Antibody contacts with a RelE/ParE family toxin

The starting design is an antibody Fv that sits across strands and helices of its target, a RelE/ParE family toxin from a type II toxin-antitoxin system of Streptosporangiaceae. All structures and outcomes here are computed rather than measured, so experiments might disagree.

Target sequence: MAFTIILGSKIAEEQVDSLTDSEFAALMEVYETLRLVPENGEKLKREAPDGSAIRMITHRGIEVIYHIVGHAVEVVIIRVNRFPT

Starting design: VH: QVQLVQSGAEVKKPGASVKVSCKASGYNFIKHDISWVRQAPGQGIEWMGWISGFSGTTNYAQKVQGRVTMTTDRSTSTAYMDLRSLRSDDTAVYYCARFPDPGAGYVRYDFSEVVWGQGTTVTVSS VL: DVVMTQSPLSLPVTLGQPASISCRSSQSLVGASGNTYLNWFQQRPGQSPRRLIYKASDRDSGVPDRFSGSGSGTDFTLKISRVEAEDVGFYYCMQDLQLPLTFGGGTKVEIK

The two are predicted to dock like this:
Amino acid sequence: MAFTIILGSKIAEEQVDSLTDSEFAALMEVYETLRLVPENGEKLKREAPDGSAIRMITHRGIEVIYHIVGHAVEVVIIRVNRFPT
Amino acid sequence: QVQLVQSGAEVKKPGASVKVSCKASGYNFIKHDISWVRQAPGQGIEWMGWISGFSGTTNYAQKVQGRVTMTTDRSTSTAYMDLRSLRSDDTAVYYCARFPDPGAGYVRYDFSEVVWGQGTTVTVSS
Amino acid sequence: DVVMTQSPLSLPVTLGQPASISCRSSQSLVGASGNTYLNWFQQRPGQSPRRLIYKASDRDSGVPDRFSGSGSGTDFTLKISRVEAEDVGFYYCMQDLQLPLTFGGGTKVEIK
Repeated sequence: MAFTIILGSKIAEEQVDSLTDSEFAALMEVYETLRLVPENGEKLKREAPDGSAIRMITHRGIEVIYHIVGHAVEVVIIRVNRFPT
Repeated sequence: QVQLVQSGAEVKKPGASVKVSCKASGYNFIKHDISWVRQAPGQGIEWMGWISGFSGTTNYAQKVQGRVTMTTDRSTSTAYMDLRSLRSDDTAVYYCARFPDPGAGYVRYDFSEVVWGQGTTVTVSS
Repeated sequence: DVVMTQSPLSLPVTLGQPASISCRSSQSLVGASGNTYLNWFQQRPGQSPRRLIYKASDRDSGVPDRFSGSGSGTDFTLKISRVEAEDVGFYYCMQDLQLPLTFGGGTKVEIK
């Protein structure tokens, strides 16, 4: 079952809006992974307020921080950062 | 500031086609989707479909499936809605809008501003 | 398709008095995340609609605090605490839980 991706804050939406076209294309590739196999991201030591693990994927100069709301089949994006490569 | 500006009013005969444009400004066009809705005189609002600014992927309401084509032009940040085989009950004000949901494909922008174009009156009469 | 039913269809009000508009959905608008995907739009005479409320109760940016939304599940209410002349027009609820997007039939607010 494919996950719905939610930009979880105004900050995350602003980060996406600031990406270059090339960075946005990279983000779209990350979105494809997140909608199908979001558990593939690296677990970080922190948890979201609902107790789910905060996870990270890096790809082509961007870093996506997110958590999975498994009962909702949702991925909530916390941050989309630029990543020096 | 986010703004959607539509093309001007159209008068058409039954059987003709109409193509309405919707020029976006104030945001990165490819990162959001555009919905099209219409409002017949004295009636409520009917969703017609949406198009992704990034991929050009479309989703059409069943009522207009087969008669509508939605497209985009990234270079001008413009969305288009082409409605064919016009009937008198297609007379309406047509709006483009940037909605936060339905999750354009599979991504929802829960905090984005909702913006509507100014509307385009299409009159279909013999 | 999710059917949205508004009442009343027409709501004559006195300036400075409260107004209340009801919207019902044919199914729950609570998504799997727990968010409620119900919006309220205002359409002033001769203008395009604007969003007032999203997620059933959150005011959109720039919306006066006299507008409030409430409800969950299938039963929703938009309230205007003190009606002003500029509030004349049509009000629509809309669900954005699933496609197709569907709107209520509208409520006309007018001054008595």

Antibody residues are marked heavy or light and numbered sequentially along each chain. CDR-H3 runs along a target strand, pairing backbones with target Ile5 and Leu7, then gathers around target Glu13. Heavy Lys31 hydrogen-bonds to the backbone of target Val16, Asp17 and Leu19, while heavy Ile30 and Phe54 lean on the helix bearing target Phe24. CDR-L1 meets target Ala72 and Glu74. Each step mutates the incumbent, the best design so far.

Step 1. What follows from changing heavy Tyr106 to Trp and heavy Ser112 to Asn? The tyrosine pairs backbones with target Ile5 and lies against Ile5 and Arg35; the serine hydrogen-bonds to target Glu13. Result: a large predicted loss. The variant cannot be placed reliably, so contacts offer no explanation and neither mutation can be singled out.

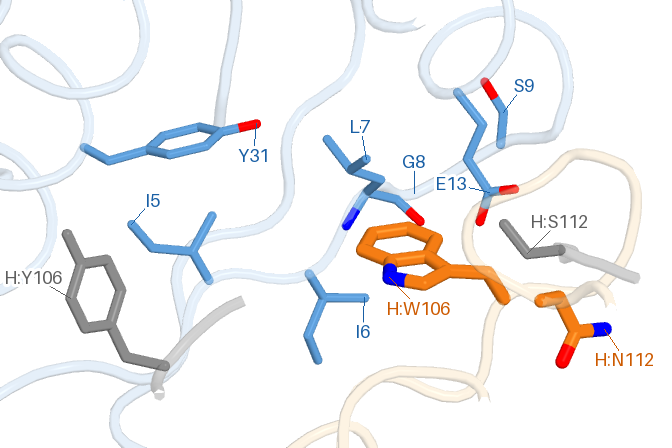
Heavy Tyr106 to Trp and Ser112 to Asn are overlaid on the earlier pose near target Ile5, Glu13 and Tyr31, with old side chains gray, new ones orange and target residues blue. Here and below, any dashes link polar atoms that lie close in one sampled model; the description keeps to bonds found in a majority of the models.

Step 2. How does the design respond to heavy Asn28 to His, Tyr109 to Leu and Phe111 to Gln? The asparagine grazes target Leu19 and Asp21, the tyrosine rests on target Leu7 and Glu13, and the phenylalanine covers target Ser9, Lys10 and Glu13. Result: the modelled interaction gets weaker. No dependable pose emerges, so blaming the lost aromatic packing is only a guess.

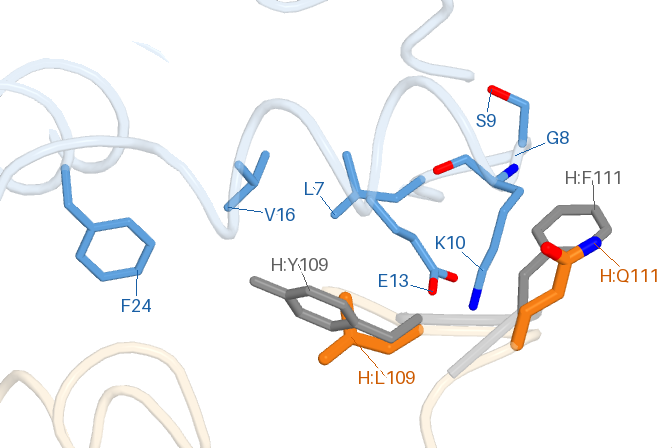
Heavy Phe111 to Gln and Tyr109 to Leu appear with target Leu7, Ser9, Lys10 and Glu13.

Step 3. What about heavy Tyr106 to Gly with heavy Asp110 to Leu? The tyrosine contacts target Ile5 and Arg35, and the aspartate's backbone bonds to target Glu13. Result: the pair is expected to enhance affinity and joins the incumbent. Heavy Leu110 keeps the backbone bond and adds nonpolar contact with target Ile6. Heavy Gly106 only brushes the target, but the backbone of heavy Gly105 now bonds to target Arg35. Either the new packing or a freer loop could be responsible.

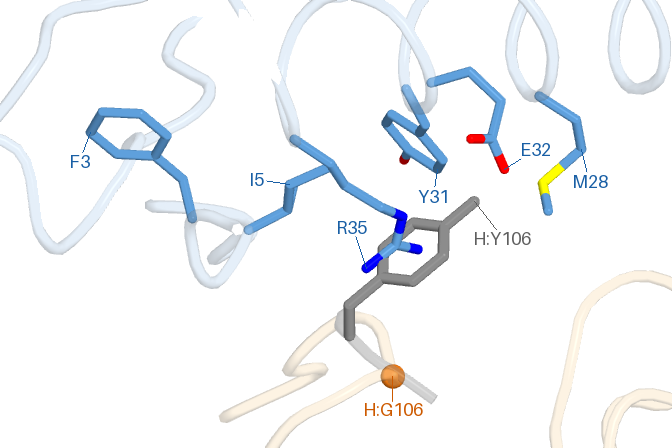
Heavy Tyr106 to Gly is shown near target Ile5, Tyr31 and Arg35.

Step 4. What comes of heavy Phe54 to Asn with heavy Ser112 to Gly? The ring sits on target Phe24, Ala25 and Met28; the serine holds target Glu13 through backbone and side chain. Result: this is predicted to be harmful. Heavy Asn54 hardly reaches the patch and heavy Gly112 keeps only the backbone bond, though heavy His32 gains a bond to target Asp17. Uncovering the nonpolar patch is a plausible cost.

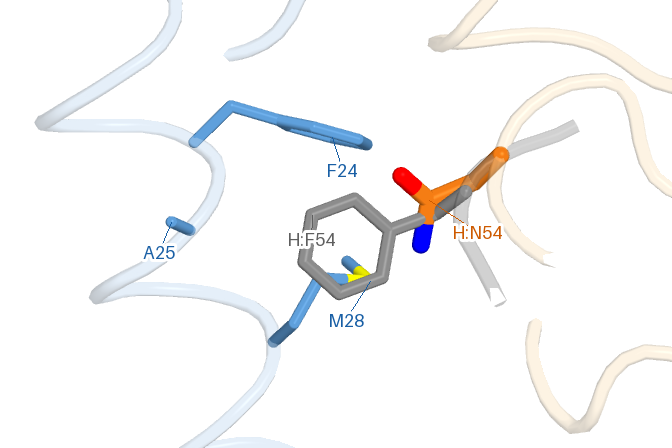
Heavy Phe54 to Asn faces target Phe24, Ala25 and Met28.

Step 5. What does heavy Ser112 to Tyr do alone, replacing a hydroxyl bonded to target Glu13? Result: it is expected to reduce affinity. The backbone bond remains, but ring packing replaces the side-chain bond, and heavy Arg108 loses contact with target Thr4. A bulky ring probably suits this spot beside a carboxylate poorly.

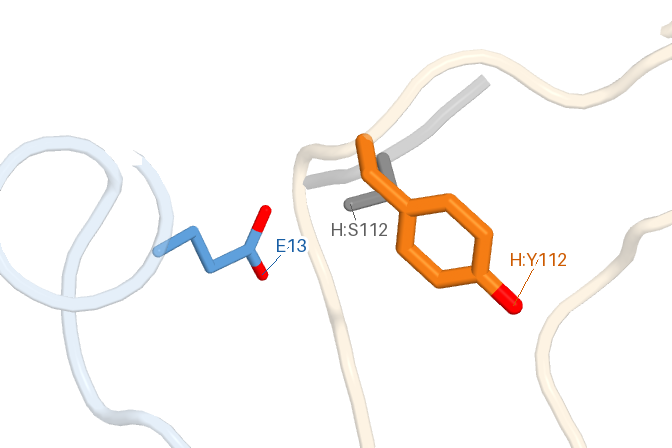
Heavy Ser112 to Tyr is drawn beside target Glu13.

Step 6. How do heavy Ile30 to Tyr, heavy Gly105 to Trp and light Tyr37 to Leu fare together? The isoleucine touches target Asp21 and Phe24, the glycine's backbone bonds to target Arg35, and the tyrosine skims target Ile6 and Glu74. Result: a predicted loss. Heavy Tyr30 adds a hydrogen bond to target Asp21, but heavy Trp105 adds no packing, light Leu37 makes no lasting contact, and heavy Phe54 loses target Ala25. The new bond may not repay the disturbed fit.

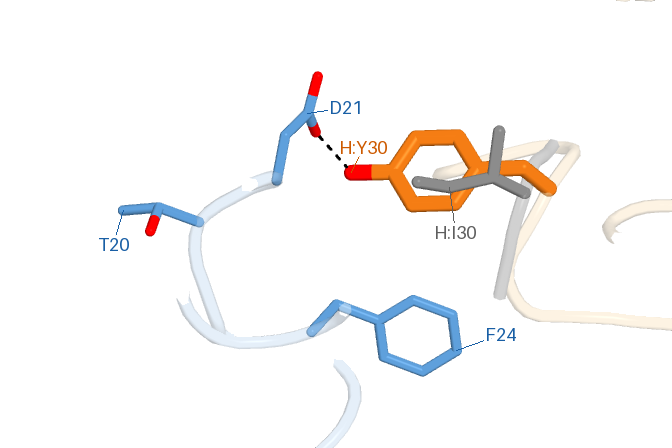
Heavy Ile30 to Tyr appears with target Thr20, Asp21 and Phe24.

Step 7. What if the only mutation is light Tyr37 to Phe, at the fringe of target Ile6 and Glu74? Result: it is predicted to be neutral, and the incumbent stays. The phenylalanine has no persistent target contact, suggesting that the hydroxyl contributes little.

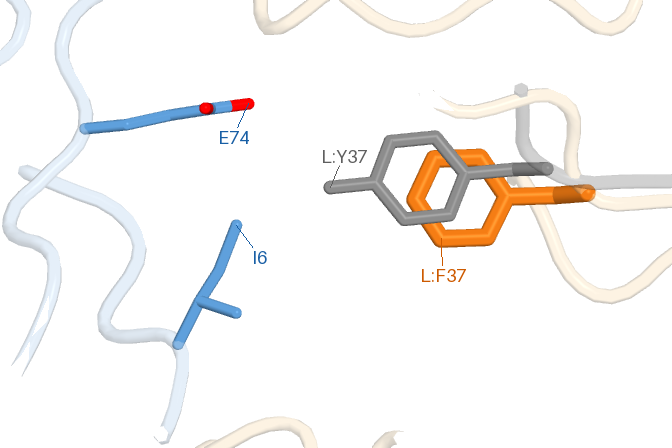
Light Tyr37 to Phe is shown near target Ile6 and Glu74.

Step 8. What is the effect of heavy Phe54 to Tyr, where the ring meets target Phe24, Ala25 and Met28? Result: the modelled interaction gets stronger, and the mutation is carried forward. Tyrosine covers the same residues, preserving the aromatic fit to this nonpolar helix face. The predicted gain belongs to the added hydroxyl, although the contacts do not show why.

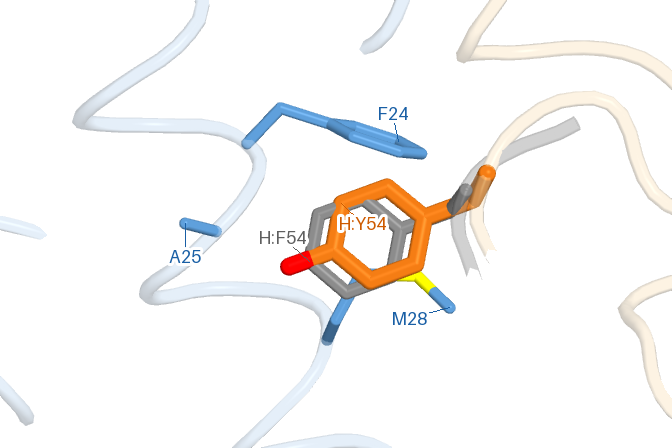
Heavy Phe54 to Tyr faces target Phe24, Ala25 and Met28.

Step 9. What happens with heavy Phe111 to Trp and heavy Ser112 to Ala? The phenylalanine lies over target Ser9, Lys10 and Glu13, and both residues hydrogen-bond to that glutamate. Result: predicted affinity is about unchanged, and neither is kept. Tryptophan also reaches target Gly8, alanine gives up the side-chain bond, and both backbone bonds persist. The effects may be small or may cancel.

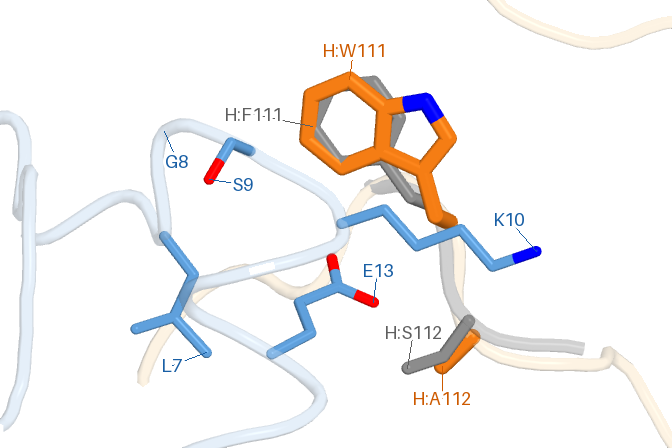
Heavy Phe111 to Trp and Ser112 to Ala appear with target Gly8, Ser9, Lys10 and Glu13.

Step 10. What of heavy Lys31 to Ile, heavy Gly106 to Trp and light Ser33 to Tyr? The lysine bonds to the backbone of target Val16, Asp17 and Leu19, the glycine grazes target Arg35, and the serine bonds to target Glu74. Result: the set is predicted to be strongly deleterious. No trustworthy pose is available. Isoleucine cannot donate lysine's side-chain hydrogen bonds, and the new rings may crowd the interface, but the cause is unresolved.

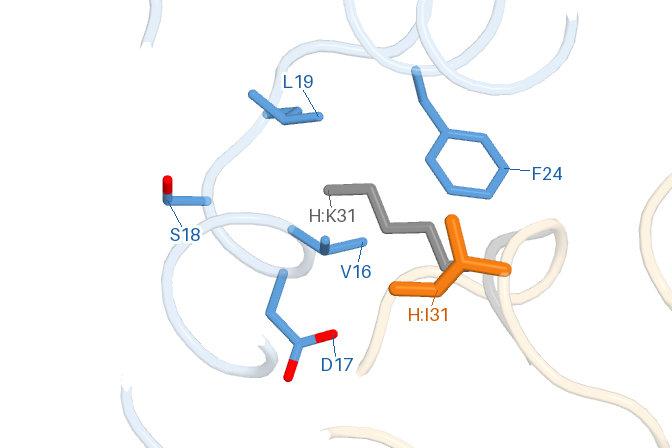
Heavy Lys31 to Ile is overlaid on the earlier pose beside target Val16, Asp17, Leu19 and Phe24.

Step 11. How do heavy Pro100 to Thr, Ala104 to Val and Ser112 to Ala play out? The proline has no regular target partner, the alanine brushes target Arg35, and the serine bonds to target Glu13. Result: a predicted gain, and all three enter the incumbent. Heavy Thr100 and Val104 make no lasting target contact, and heavy Ala112 keeps just the backbone bond. Contacts do not explain the gain; a change in the loop's preferred shape might.

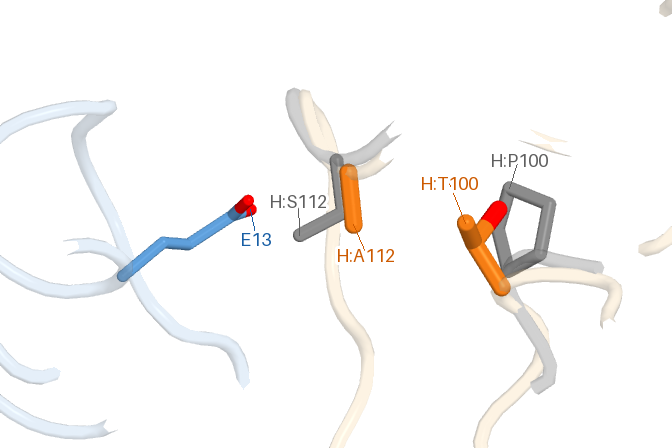
Heavy Ser112 to Ala and Pro100 to Thr are drawn with target Glu13.

Step 12. What follows from heavy Thr57 to Glu, Gly105 to Pro and Phe111 to Trp? The threonine has no stable target contact, the glycine bonds to target Arg35, and the phenylalanine covers target Ser9, Lys10 and Glu13. Result: the modelled interaction gets much weaker. Tryptophan adds target Gly8, but heavy Val107 loses its packing on target Ile5, heavy Arg108 its backbone pairing there, and light Ser33 a bond to target Glu74. The loop seems to sit less well along the strand.

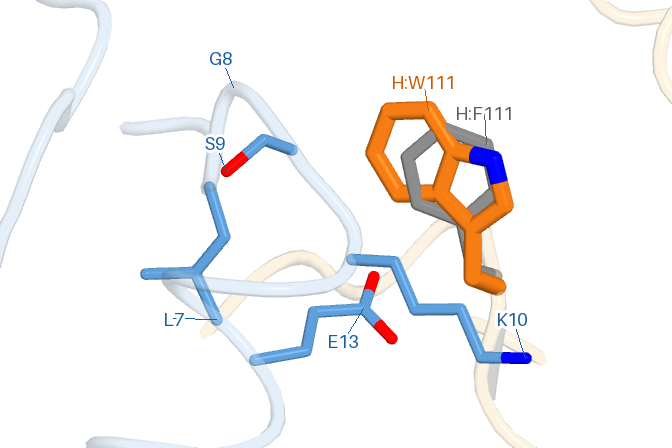
Heavy Phe111 to Trp is shown against target Gly8, Ser9, Lys10 and Glu13.

Step 13. And if heavy Gly105 to Pro and Phe111 to Trp come with heavy Asp33 to Ser, which replaces a residue lacking consistent target contact? Result: this is expected to reduce affinity sharply. The bond from heavy position 105 to target Arg35 disappears, heavy Ile30 leaves target Phe24, and heavy Leu110 leaves target Ile6. Suspicion falls on the mutations shared with step 12.

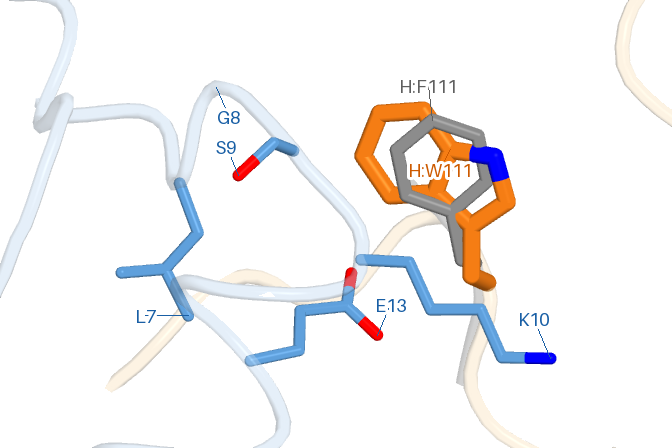
Heavy Phe111 to Trp appears beside target Leu7 through Lys10 and Glu13.

Step 14. How does heavy Phe111 to Trp fare with light Leu97 to Tyr? The phenylalanine rests on target Ser9, Lys10 and Glu13, while the leucine has no settled target partner. Result: the pair is predicted to be harmful. Tryptophan again extends to target Gly8, and light Tyr97 finds no lasting contact. Touching more surface does not guarantee a gain, though either mutation could carry the cost.

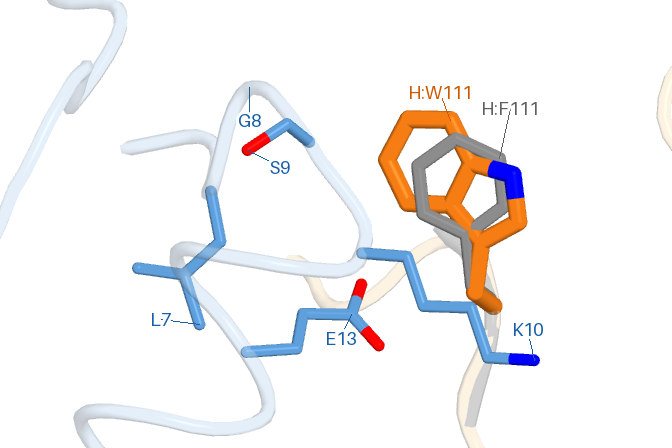
Heavy Phe111 to Trp is drawn with target Leu7, Gly8, Ser9, Lys10 and Glu13.

Step 15. What does heavy Gly105 to Pro do by itself, where the backbone bonds to target Arg35? Result: a predicted loss, smaller than in steps 12 and 13. The bond survives, so contacts give no clear reason. Glycine may allow a backbone shape that other residues resist, which would also fit the tryptophan in step 6.

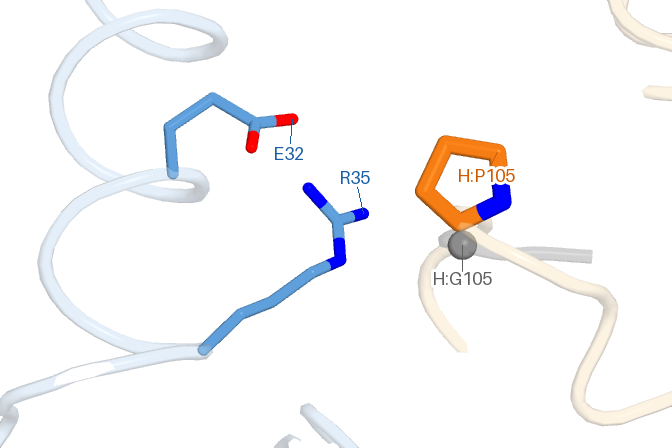
Heavy Gly105 to Pro is shown near target Glu32 and Arg35.

Step 16. What comes of heavy Gly106 to Thr, heavy Phe111 to Leu and light Gly31 to Leu? In the incumbent, heavy Gly106 bonds through its backbone to target Arg35, the phenylalanine covers target Ser9, Lys10 and Glu13, and light Gly31 skims target Glu74. Result: a large predicted loss. Heavy Thr106 loses that bond, while heavy Leu111 keeps the ring's partners. Light Leu31 settles against target Glu74 as light Ala32 loses that contact. Replacing the glycines may distort their loops, but no mutation is isolated.

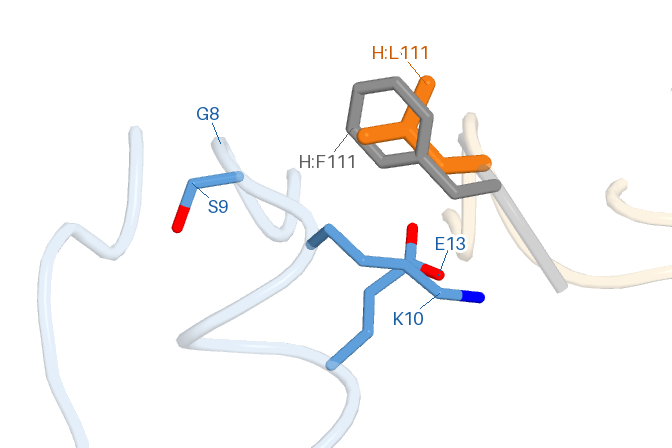
Heavy Phe111 to Leu appears with target Gly8, Ser9, Lys10 and Glu13.

The best design overall is the incumbent from step 11, carrying heavy Phe54 to Tyr, Pro100 to Thr, Ala104 to Val, Tyr106 to Gly, Asp110 to Leu and Ser112 to Ala. It shows a large predicted gain over the start, with a confidently modelled interface.

Final design: VH: QVQLVQSGAEVKKPGASVKVSCKASGYNFIKHDISWVRQAPGQGIEWMGWISGYSGTTNYAQKVQGRVTMTTDRSTSTAYMDLRSLRSDDTAVYYCARFTDPGVGGVRYLFAEVVWGQGTTVTVSS VL: DVVMTQSPLSLPVTLGQPASISCRSSQSLVGASGNTYLNWFQQRPGQSPRRLIYKASDRDSGVPDRFSGSGSGTDFTLKISRVEAEDVGFYYCMQDLQLPLTFGGGTKVEIK

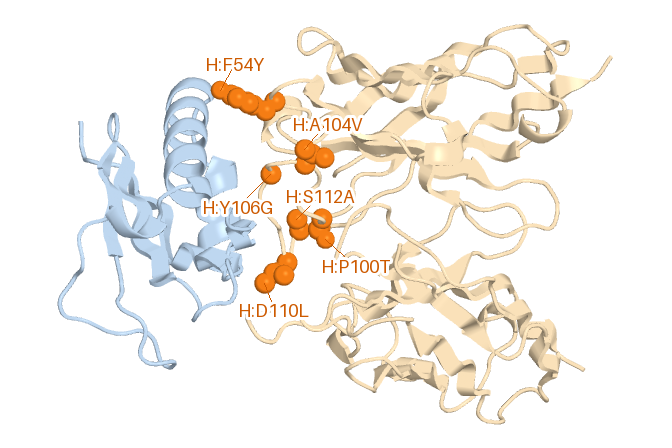
The whole final complex shows the target in pale blue and the antibody in pale orange, with side chains that differ from the start as orange spheres.

The predictions favor a binder that follows the target's strand and covers the nonpolar surfaces nearby. Heavy Arg108 pairs backbones with target Ile5 and Leu7, flanked by nonpolar or aromatic side chains at heavy Val107, Tyr109, Leu110 and Phe111. The backbone of heavy residues 110 to 112 holds target Glu13, and a small side chain such as alanine suffices at 112. Glycines at heavy 105 and 106 offer their backbones to target Arg35. On the target's Phe24, Ala25 and Met28 patch, heavy position 54 does best with an aromatic ring, tyrosine above phenylalanine. Heavy Lys31 and light Ser33 supply polar anchors, though neither is tested alone.

The predictions argue most directly against proline at heavy 105 and tyrosine at heavy 112. Less certainly, because the evidence comes from combined mutations, they disfavor bulk at heavy 106, a small polar residue at heavy 54, and replacing heavy Phe111.